# Side-chain changes in a minibinder against an RpiB/LacA/LacB family isomerase

The starting design is a 75-residue, three-helix minibinder that rests its first two helices against a sugar-phosphate isomerase of the RpiB/LacA/LacB family from Actinomycetota. All structures and binding effects described here are computed predictions; none is measured.

Target sequence: MLATVQASQGTKGQRSLIYIAGDRFAEPALVAIRTYLAERNKQYVEFGYLAGRNPGVSLQEFIPQVTEVVRKTDGDTGILVCGTGAGVEIGANRFPGIRASLCGSAKNAEWARVYDAANVLCIASWMLDDIDLSAILDAWYGSEYDGDINRRKMLHTFDEWAQSD

Starting binder sequence: GMTLFEQARAYFLKILQNHGGDQKAIDRAQELFLRFNNASIRAEKGEKEAGEAEMRKVVPLARKLANEVLAAKQQ

Modelled complex:
């Protein structure tokens, strides 16, 4: 047996984590997200509201908790939820290495992953009855960045903007 | 070597993959991960020594929980 299956990196690289968080307005969507992830045996860690155990949590508190861990491991992703979805998108994108995208459809999610290497999915809980959340999640986790070098350079430039003063 | 973050993440992943639905283990792991992550944020915001000291306290706790979870799974 060859030590090249130390490409066991495959094992290491195939073991990704998902970090989810939202405020109290996010709970209906978070319930659906927890169910989705559990049914598909996806490993996740939750911050934020914690099903009412942290009821006063703010976006300012949980967004850095997610962005900190996502930016440190290629292949790890976040799901951030608030009422509008815009607040978490705006806040997460302040962090270099984060590419957060508010998605309202499977096509949005696919394109954010494939073309823009998005690593944080943002969801509007108040839109839950108007979106197909399961389809969005299927597209998000079923898609990968296509490898375009020019867009990768563009995204690196965006990160540099966030770091300069 | 492995950074403090990489070490902790490896233990947390082992716990998540092997807890067998043990809610106490899940809750404890979540508490430890939050404690670790907050310490990491403190280190990044200029409290490097204090943050890393707290991270170093959590790693062995995460290891202990991972070992307990694996032992229980073999039961």
């Amino acid at each position: 047996m060859l030590a090249t299956v130390q490409a066991s990196q495959g094992t290491k690289g195939q073991r990704s984590l998902i970090y989810i968080a939202g405020d109290r307005f996010a709970e209906p969507a978070l319930v659906a997200i927890r169910t989705y992830l559990a049914e598909r045996n996806k490993q996740y860690v939750e911050f934020g509201y914690l099903a009412g155990r942290n009821p006063g949590v703010s976006l300012q508190e949980f967004i850095p908790q997610v962005t900190e861990v996502v930016r440190k491991t290629d292949g790890d992703t976040g799901i951030l939820v608030c009422g509008t979805g815009a607040g978490v998108e705006i806040g997460a994108n302040r962090f270099p290495g984060i590419r957060a995208s508010l998605c309202g459809s499977a096509k949005n999610a696919e394109w954010a992953r494939v073309y823009d290497a998005a690593n944080v999915l943002c969801i509007a809980s108040w839109m839950l009855d108007d979106i197909d959340l399961s389809a969005i999640l299927d597209a998000w986790y079923g898609s990968e960045y296509d490898g375009d070098i020019n867009r990768r350079k563009m995204l690196h430039t965006f990160d540099e903007w966030a770091q300069s003063d | 070597g492995m950074t403090l973050f990489e070490q902790a993440r490896a233990y947390f992943l082992k716990i998540l993959q092997n807890h067998g639905g043990d809610q106490k283990a899940i809750d404890r792991a979540q508490e430890l991960f939050l404690r670790f992550n907050n310490a990491s944020i403190r280190a990044e915001k200029g409290e490097k020594e204090a943050g890393e000291a707290e991270m170093r306290k959590v790693v062995p706790l995460a290891r202990k929980l991972a070992n307990e979870v694996l032992a229980a799974k073999q039961q």

On binder helix 1, F5 lies against target V69 and K72, while R9 forms a salt bridge with target D76. On helix 2, F33 sits in a hydrophobic patch around target Y19. Binder N37, N38, S40, I41 and E44 follow the target helix that runs from P64 to K72.

Every change is in the binder. Each variant is built on, and compared with, the best design so far, called the incumbent.

## N37H

Binder N37, on helix 2, touches target Q65 and hydrogen-bonds to its backbone. With histidine here, predicted affinity falls. H37 keeps that bond and adds contact with target F47 and V69, but binder S40 and I41 both lose their hold on target E68. The larger ring may gain its contacts at its neighbours' expense.

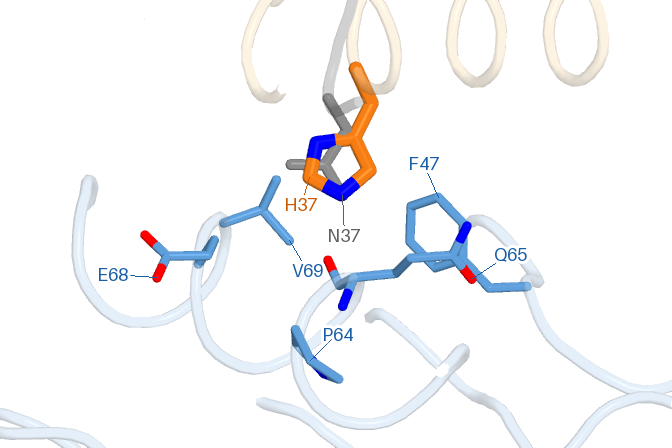
N37H near target F47, P64, Q65, E68 and V69, with the old side chain in gray, the new in orange and target residues in blue. The close-ups each come from a single predicted structure, whose polar contacts are dashed; a bond that most other predictions lack is treated as absent in the text.

## K14F

Binder K14, on helix 1, has no lasting contact with the target. Phenylalanine in its place is predicted to stabilize the complex. The ring meets L2 near the target's N-terminus, probably burying nonpolar surface that the charged lysine leaves exposed. This variant becomes the incumbent.

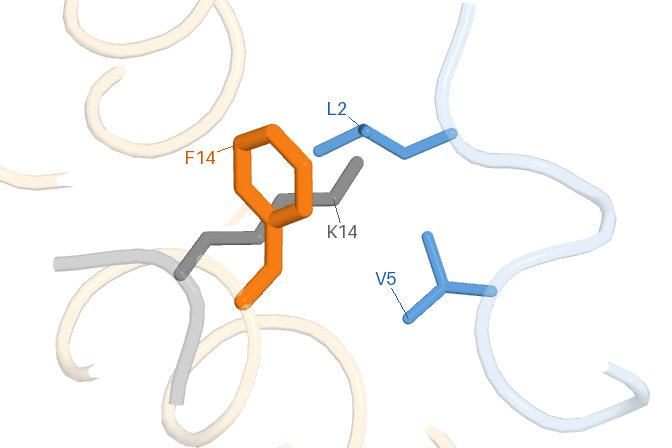
K14F with target L2 and V5.

## A66Y

On helix 3, binder A66 also rests against target L2. Changing it to tyrosine leaves predicted affinity about the same. The pose shifts and Y66 only grazes target M1, so the added bulk seems to find no useful seat. A66 stays.

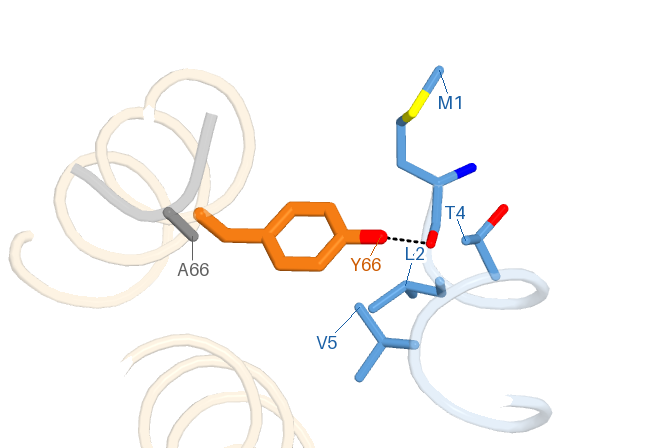
A66Y with target M1, L2, T4 and V5.

## R9E

Binder R9 pairs with target D76, hydrogen-bonds to the backbone of target R15 and lies along target L17 and T73. With glutamate, predicted affinity decreases sharply, and the binder can no longer be placed reliably. The likely cause is that glutamate cannot donate the hydrogen bond and brings a negative charge toward target D76. The incumbent keeps R9.

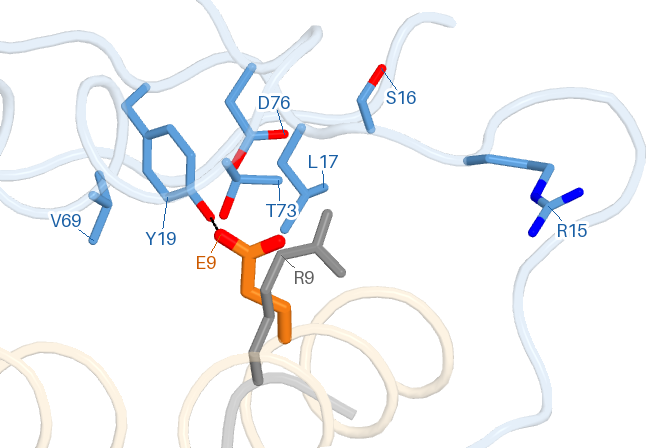
R9E among target R15, L17, T73 and D76.

## F33W+N67L

Binder F33 nestles among target Y19, V45, F47 and V69, while N67 on helix 3 brushes target M1 and L2. Together the changes are expected to hurt. W33 reaches the same partners as phenylalanine, and L67 has no steady partner. The larger ring may fit the patch less well, though its effect cannot be separated from that of N67L.

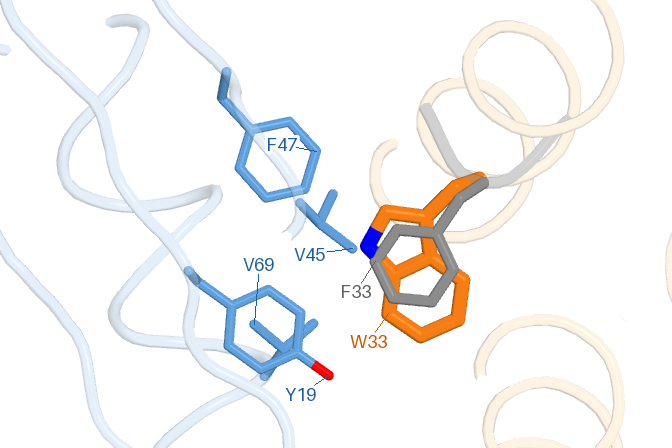
F33W with target Y19, V45, F47 and V69.

## F14L+F33E

Binder F14 contacts target L2, and binder F33 covers the patch around target Y19. Predicted affinity is much lower with both rings replaced, and no dependable bound arrangement emerges. Burying a carboxylate in a hydrophobic patch is a plausible cause, although F14L may contribute.

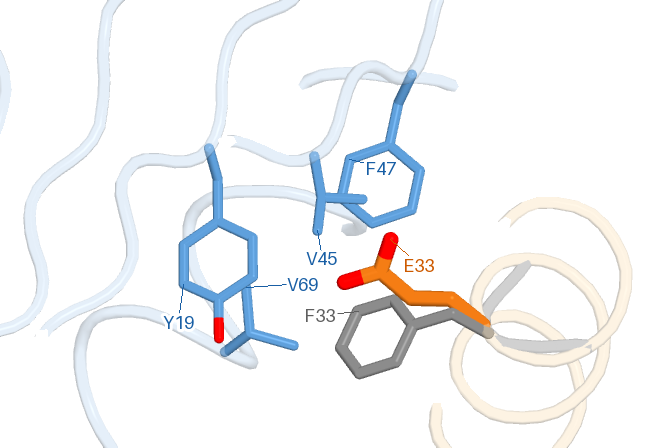
F33E, with the variant laid onto the incumbent's pose, beside target Y19, V45, F47 and V69.

## F14W+I41N

This variant enlarges binder F14, next to target L2, and puts a polar residue in place of helix 2's I41, which touches target P64, Q65 and E68. Predicted affinity falls steeply. W14 contacts target A3 and hydrogen-bonds to its backbone, while N41 retains only target E68. The lost nonpolar contact of isoleucine may outweigh anything tryptophan adds.

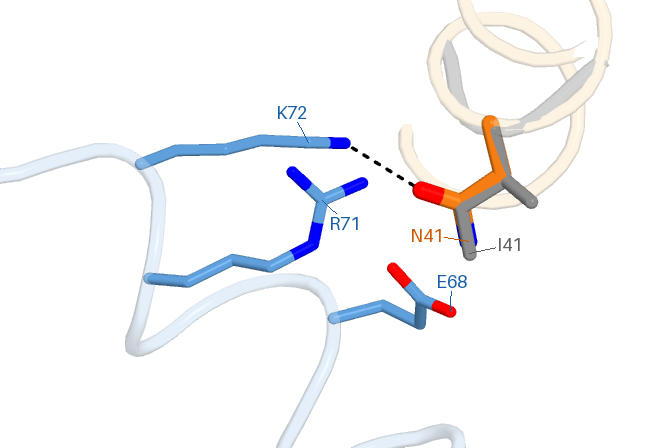
I41N, with the old binder laid onto the new pose, near target E68, R71 and K72.

## R9Q+N37D

In the incumbent, R9 holds the salt bridge to target D76, and N37 touches target F47 while bonding to the backbone of target Q65. The pair of changes is predicted to destabilize the complex severely. The resulting pose is too uncertain to interpret. Glutamine cannot supply the salt bridge, and aspartate cannot donate a hydrogen bond as asparagine can, so either could be responsible.

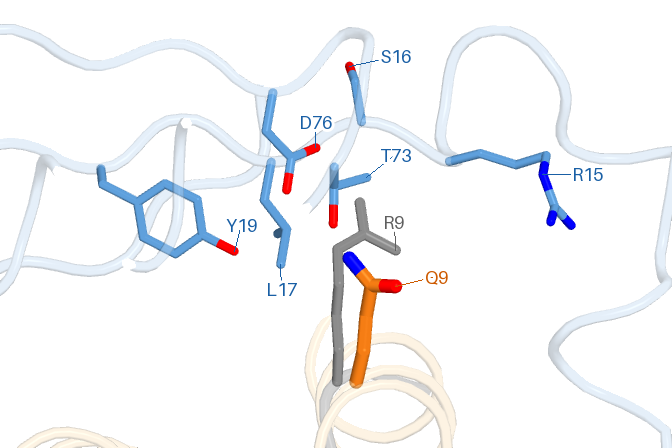
R9Q, with the variant laid onto the incumbent's pose, among target R15, L17, T73 and D76.

## N37S+E44F

Binder N37 meets target F47 and Q65. Farther along helix 2, E44 forms a salt bridge with target R71 but also lies near the like-charged target E68. Predicted affinity decreases for this variant. S37 preserves the asparagine's contacts, and F44 leans on target R71. Trading an ion pair for an aromatic contact may be the cost, though the smaller serine could share in it.

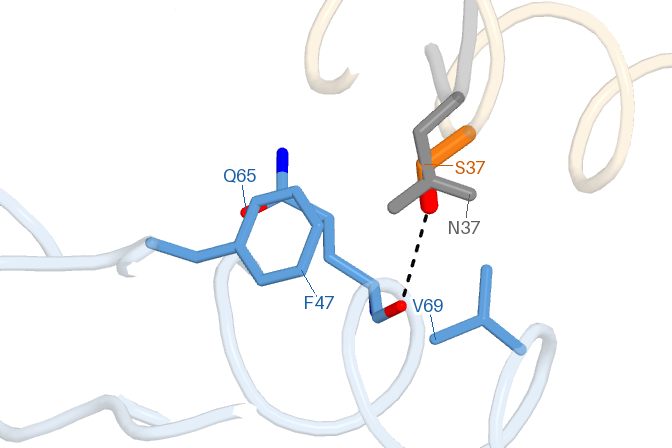
N37S with target F47, Q65 and V69.

## F33M+N37Q

Binder F33 and N37 sit a helical turn apart, the first in the target's hydrophobic patch and the second against target F47 and Q65. Changing both is expected to hurt greatly. The binder finds no well-defined position, so contacts offer no explanation. Flexible methionine and glutamine may reproduce the shapes of a flat ring and a short amide poorly.

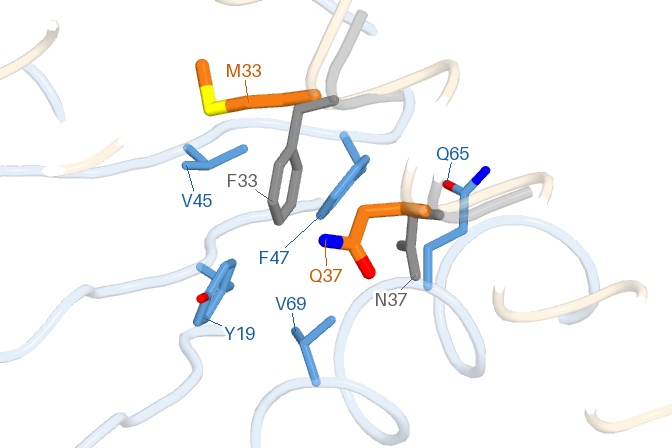
F33M+N37Q with target Y19, V45, F47, Q65 and V69.

## F14V+N67I

Binder F14 rests on target L2, and binder N67 lightly touches target M1 and L2. With valine and isoleucine, predicted affinity is lower. Neither new residue keeps a steady contact, which suggests that a hydrophobic side chain also needs the reach and shape to meet the target's N-terminus.

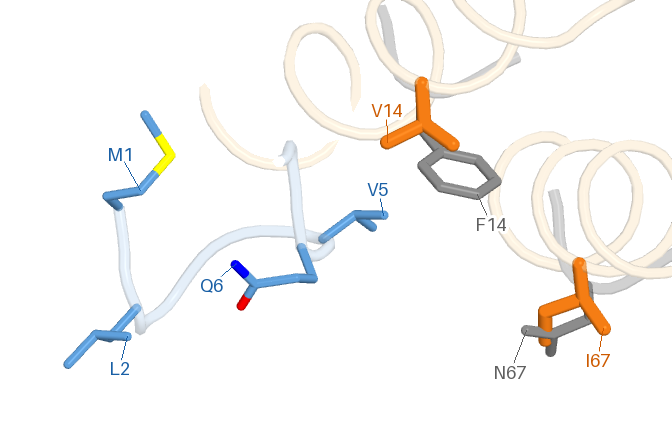
F14V+N67I with target M1, L2, V5 and Q6.

## R9H+F33L

These changes shorten binder R9, which spans target R15, L17, T73 and D76, and shrink binder F33 in the hydrophobic patch. Predicted affinity falls by a wide margin. H9 keeps only target L17, L33 misses target V69, and binder Q17 leaves target Q43. Binder E44 gains a salt bridge to target K72 and binder A66 meets target V5, apparently too little to offset the losses.

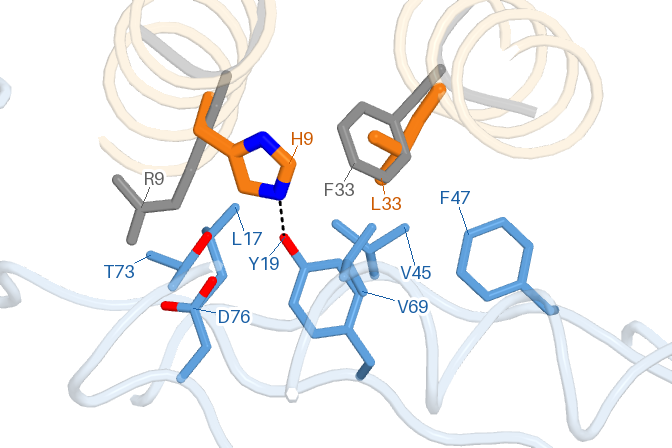
R9H+F33L with target L17, Y19, V45, F47, V69, T73 and D76.

## R9W+A10K

Binder R9 is the partner of target D76, and its helix 1 neighbour A10 just reaches target V5. Tryptophan and lysine here are predicted to destabilize the complex strongly. No trustworthy pose results. Tryptophan lacks arginine's charge, and a lysine one position along probably points the wrong way to replace it.

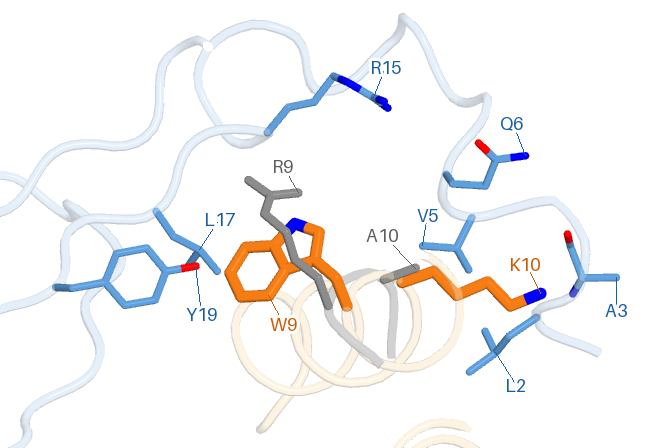
R9W+A10K, with the variant laid onto the incumbent's pose, near target V5, Q6, R15, L17 and Y19.

## E44K+P60A

Binder E44 lies close to target E68 and R71, whereas P60 on helix 3 has no regular target contact. Predicted affinity is lower after these changes. K44 forms a salt bridge with target E68 but now faces the like charge of target R71, and binder I41 loses target P64. A60 makes no steady contact. The reversal seems to exchange one repulsion for another, and removing proline could also alter helix 3.

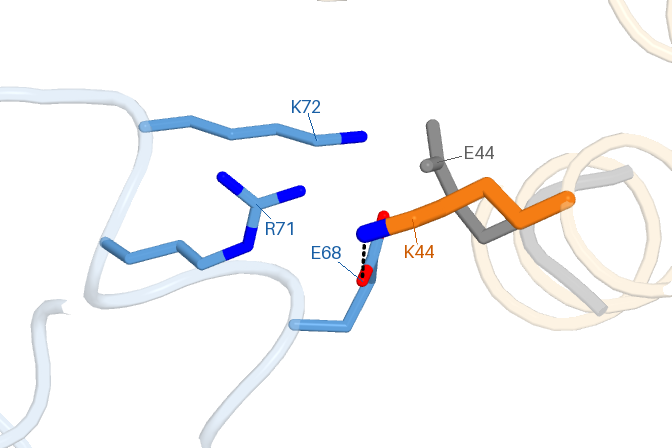
E44K with target E68, R71 and K72.

## Q30T+N38D

Both positions are on binder helix 2. In the incumbent, which still carries only K14F, Q30 has no stable contact and N38 hydrogen-bonds to target Q65. Predicted affinity rises, and this variant becomes the incumbent.

In a shifted pose, T30 meets target A3 and V5, while D38 only skims target Q65. Binder F12 gains target L17 and V45, and binder L16 gains target V5. Binder R9, Q17 and F33 lose target L17, Q43 and V45, respectively. The benefit may come from this overall reseating and cannot be assigned to either change alone.

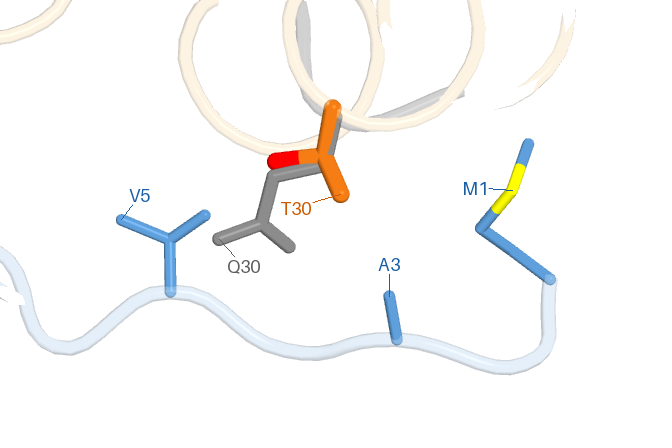
Q30T, with the old binder laid onto the new pose, beside target M1, A3 and V5.

## Q17Y+D38A

Binder Q17, on helix 1, now hydrogen-bonds to the backbone of target Q14, and binder D38 is in marginal contact with target Q65. With tyrosine and alanine, predicted affinity decreases greatly. Y17 lies against target Q43, and A38 has no steady partner. Helix 2 regains contacts with target V45 and F47, but binder F12 loses target L17 and V45, and the backbone of binder L16 loses its hydrogen bond to target Q43. A poorer seat for helix 1 may explain the result.

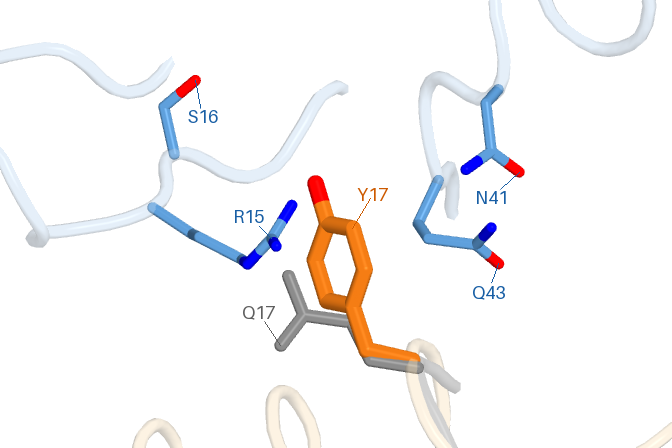
Q17Y, with the old binder laid onto the new pose, near target R15, S16, N41 and Q43.

## L34M+I41W

On binder helix 2, L34 touches target M1, L2, A3 and F47, and I41 sits against target P64, Q65 and E68. Predicted affinity is far lower for this variant, and its placement on the target is uncertain. Tryptophan may be too bulky where the binder and target helices meet, and methionine may fill leucine's space less well.

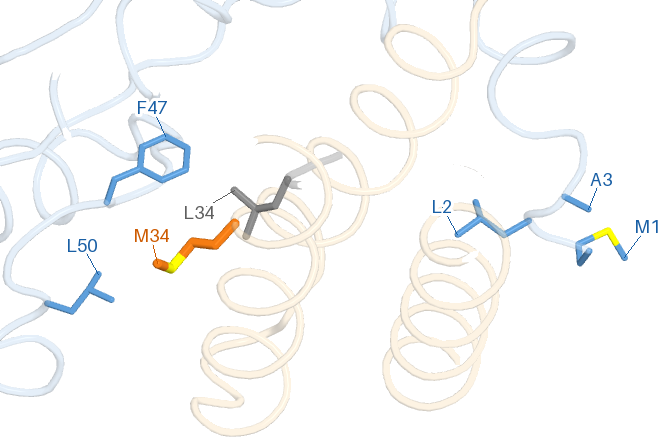
L34M with target M1, L2, A3, F47 and L50.

## L16P+L34F

Binder L16 contacts target V5 and bonds through its backbone to target Q43, while binder L34 lies between the target's N-terminus and its F47. These changes are expected to hurt badly. The prediction settles on no clear complex. Proline probably disturbs helix 1, and phenylalanine may add crowding.

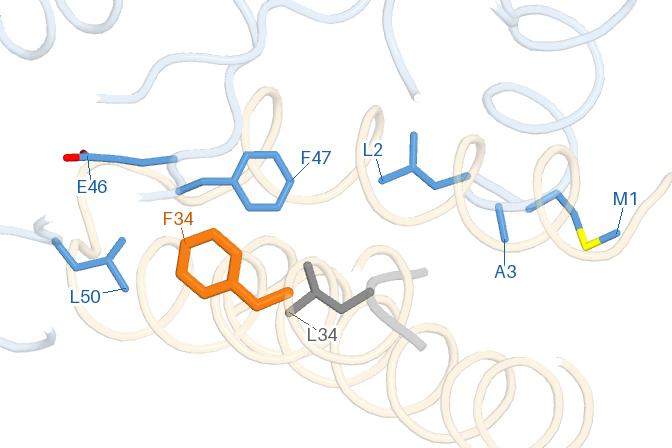
L34F with target M1, L2, A3, E46, F47 and L50.

## F12V+N37T

Binder F12, on helix 1, lies over target L17 and V45. Binder N37 bonds to the backbone of target Q65 and now touches target E68 and V69. Predicted affinity increases, and both changes are carried forward.

The pose shifts again. V12 scarcely reaches target V45, and T37 fits against target Q65, E68 and V69 without the backbone bond. Binder R9, Y11 and L13 gain target L17, A7 and Q43, respectively. Binder L16 loses target V5 and its bond to target Q43, and binder T30 leaves target A3. The compact side chains may let the helices settle more favorably, but neither change is tested alone.

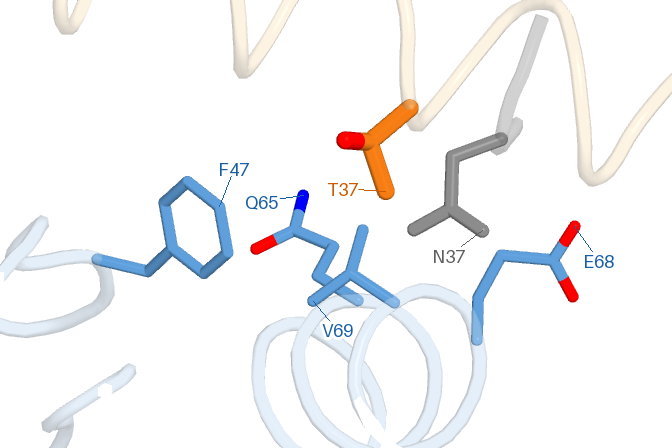
N37T with target F47, Q65, E68 and V69.

## The resulting design

The best design of the series is F12V+K14F+Q30T+N37T+N38D. Its predicted affinity is much higher than that of the start, and its interface is modelled with confidence.

Final binder sequence: GMTLFEQARAYVLFILQNHGGDQKAIDRATELFLRFTDASIRAEKGEKEAGEAEMRKVVPLARKLANEVLAAKQQ

In this pose, binder F14 rests on target V5 and binder D38 hydrogen-bonds to target Q65. The target's N-terminal stretch, A3 to A7, meets both binder helix 1, notably Y11 and F14, and binder helix 3, through A66, N67 and L70.

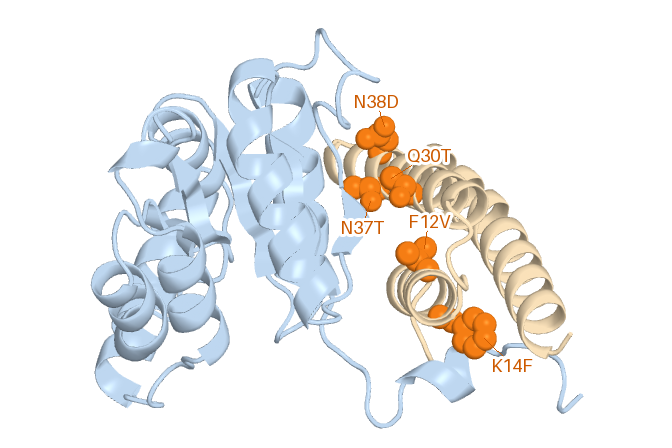
The whole final complex, with the target in pale blue, the binder in pale orange and side chains that differ from the start as orange spheres.

## What this target wants from a binder

The predictions favor arginine at binder position 9, where it can reach both target D76 and the backbone of target R15. They also favor phenylalanine at 33, against target Y19 and V69, and a medium-sized nonpolar residue such as isoleucine at 41, against target P64, Q65 and E68. Every variant replacing one of these has lower predicted affinity, although only position 9 is tested alone.

Phenylalanine at binder position 14, facing the target's N-terminal stretch, is the only change expected to help in isolation. Threonine at 30 with aspartate at 38, and valine at 12 with threonine at 37, are favored as pairs, each with a shift in pose. Leucine at 34, beside target F47, and glutamate at 44, near target R71 and K72, appear worth keeping, again on the evidence of paired changes.

The predictions disfavor charge reversal at binder position 9 and histidine at 37. With less certainty, they argue against charge in the hydrophobic patch, extra bulk at 33, 34 or 41, and proline within helix 1. They favor side chains that suit the fit of the whole interface, since a new contact at one position can come with losses at others.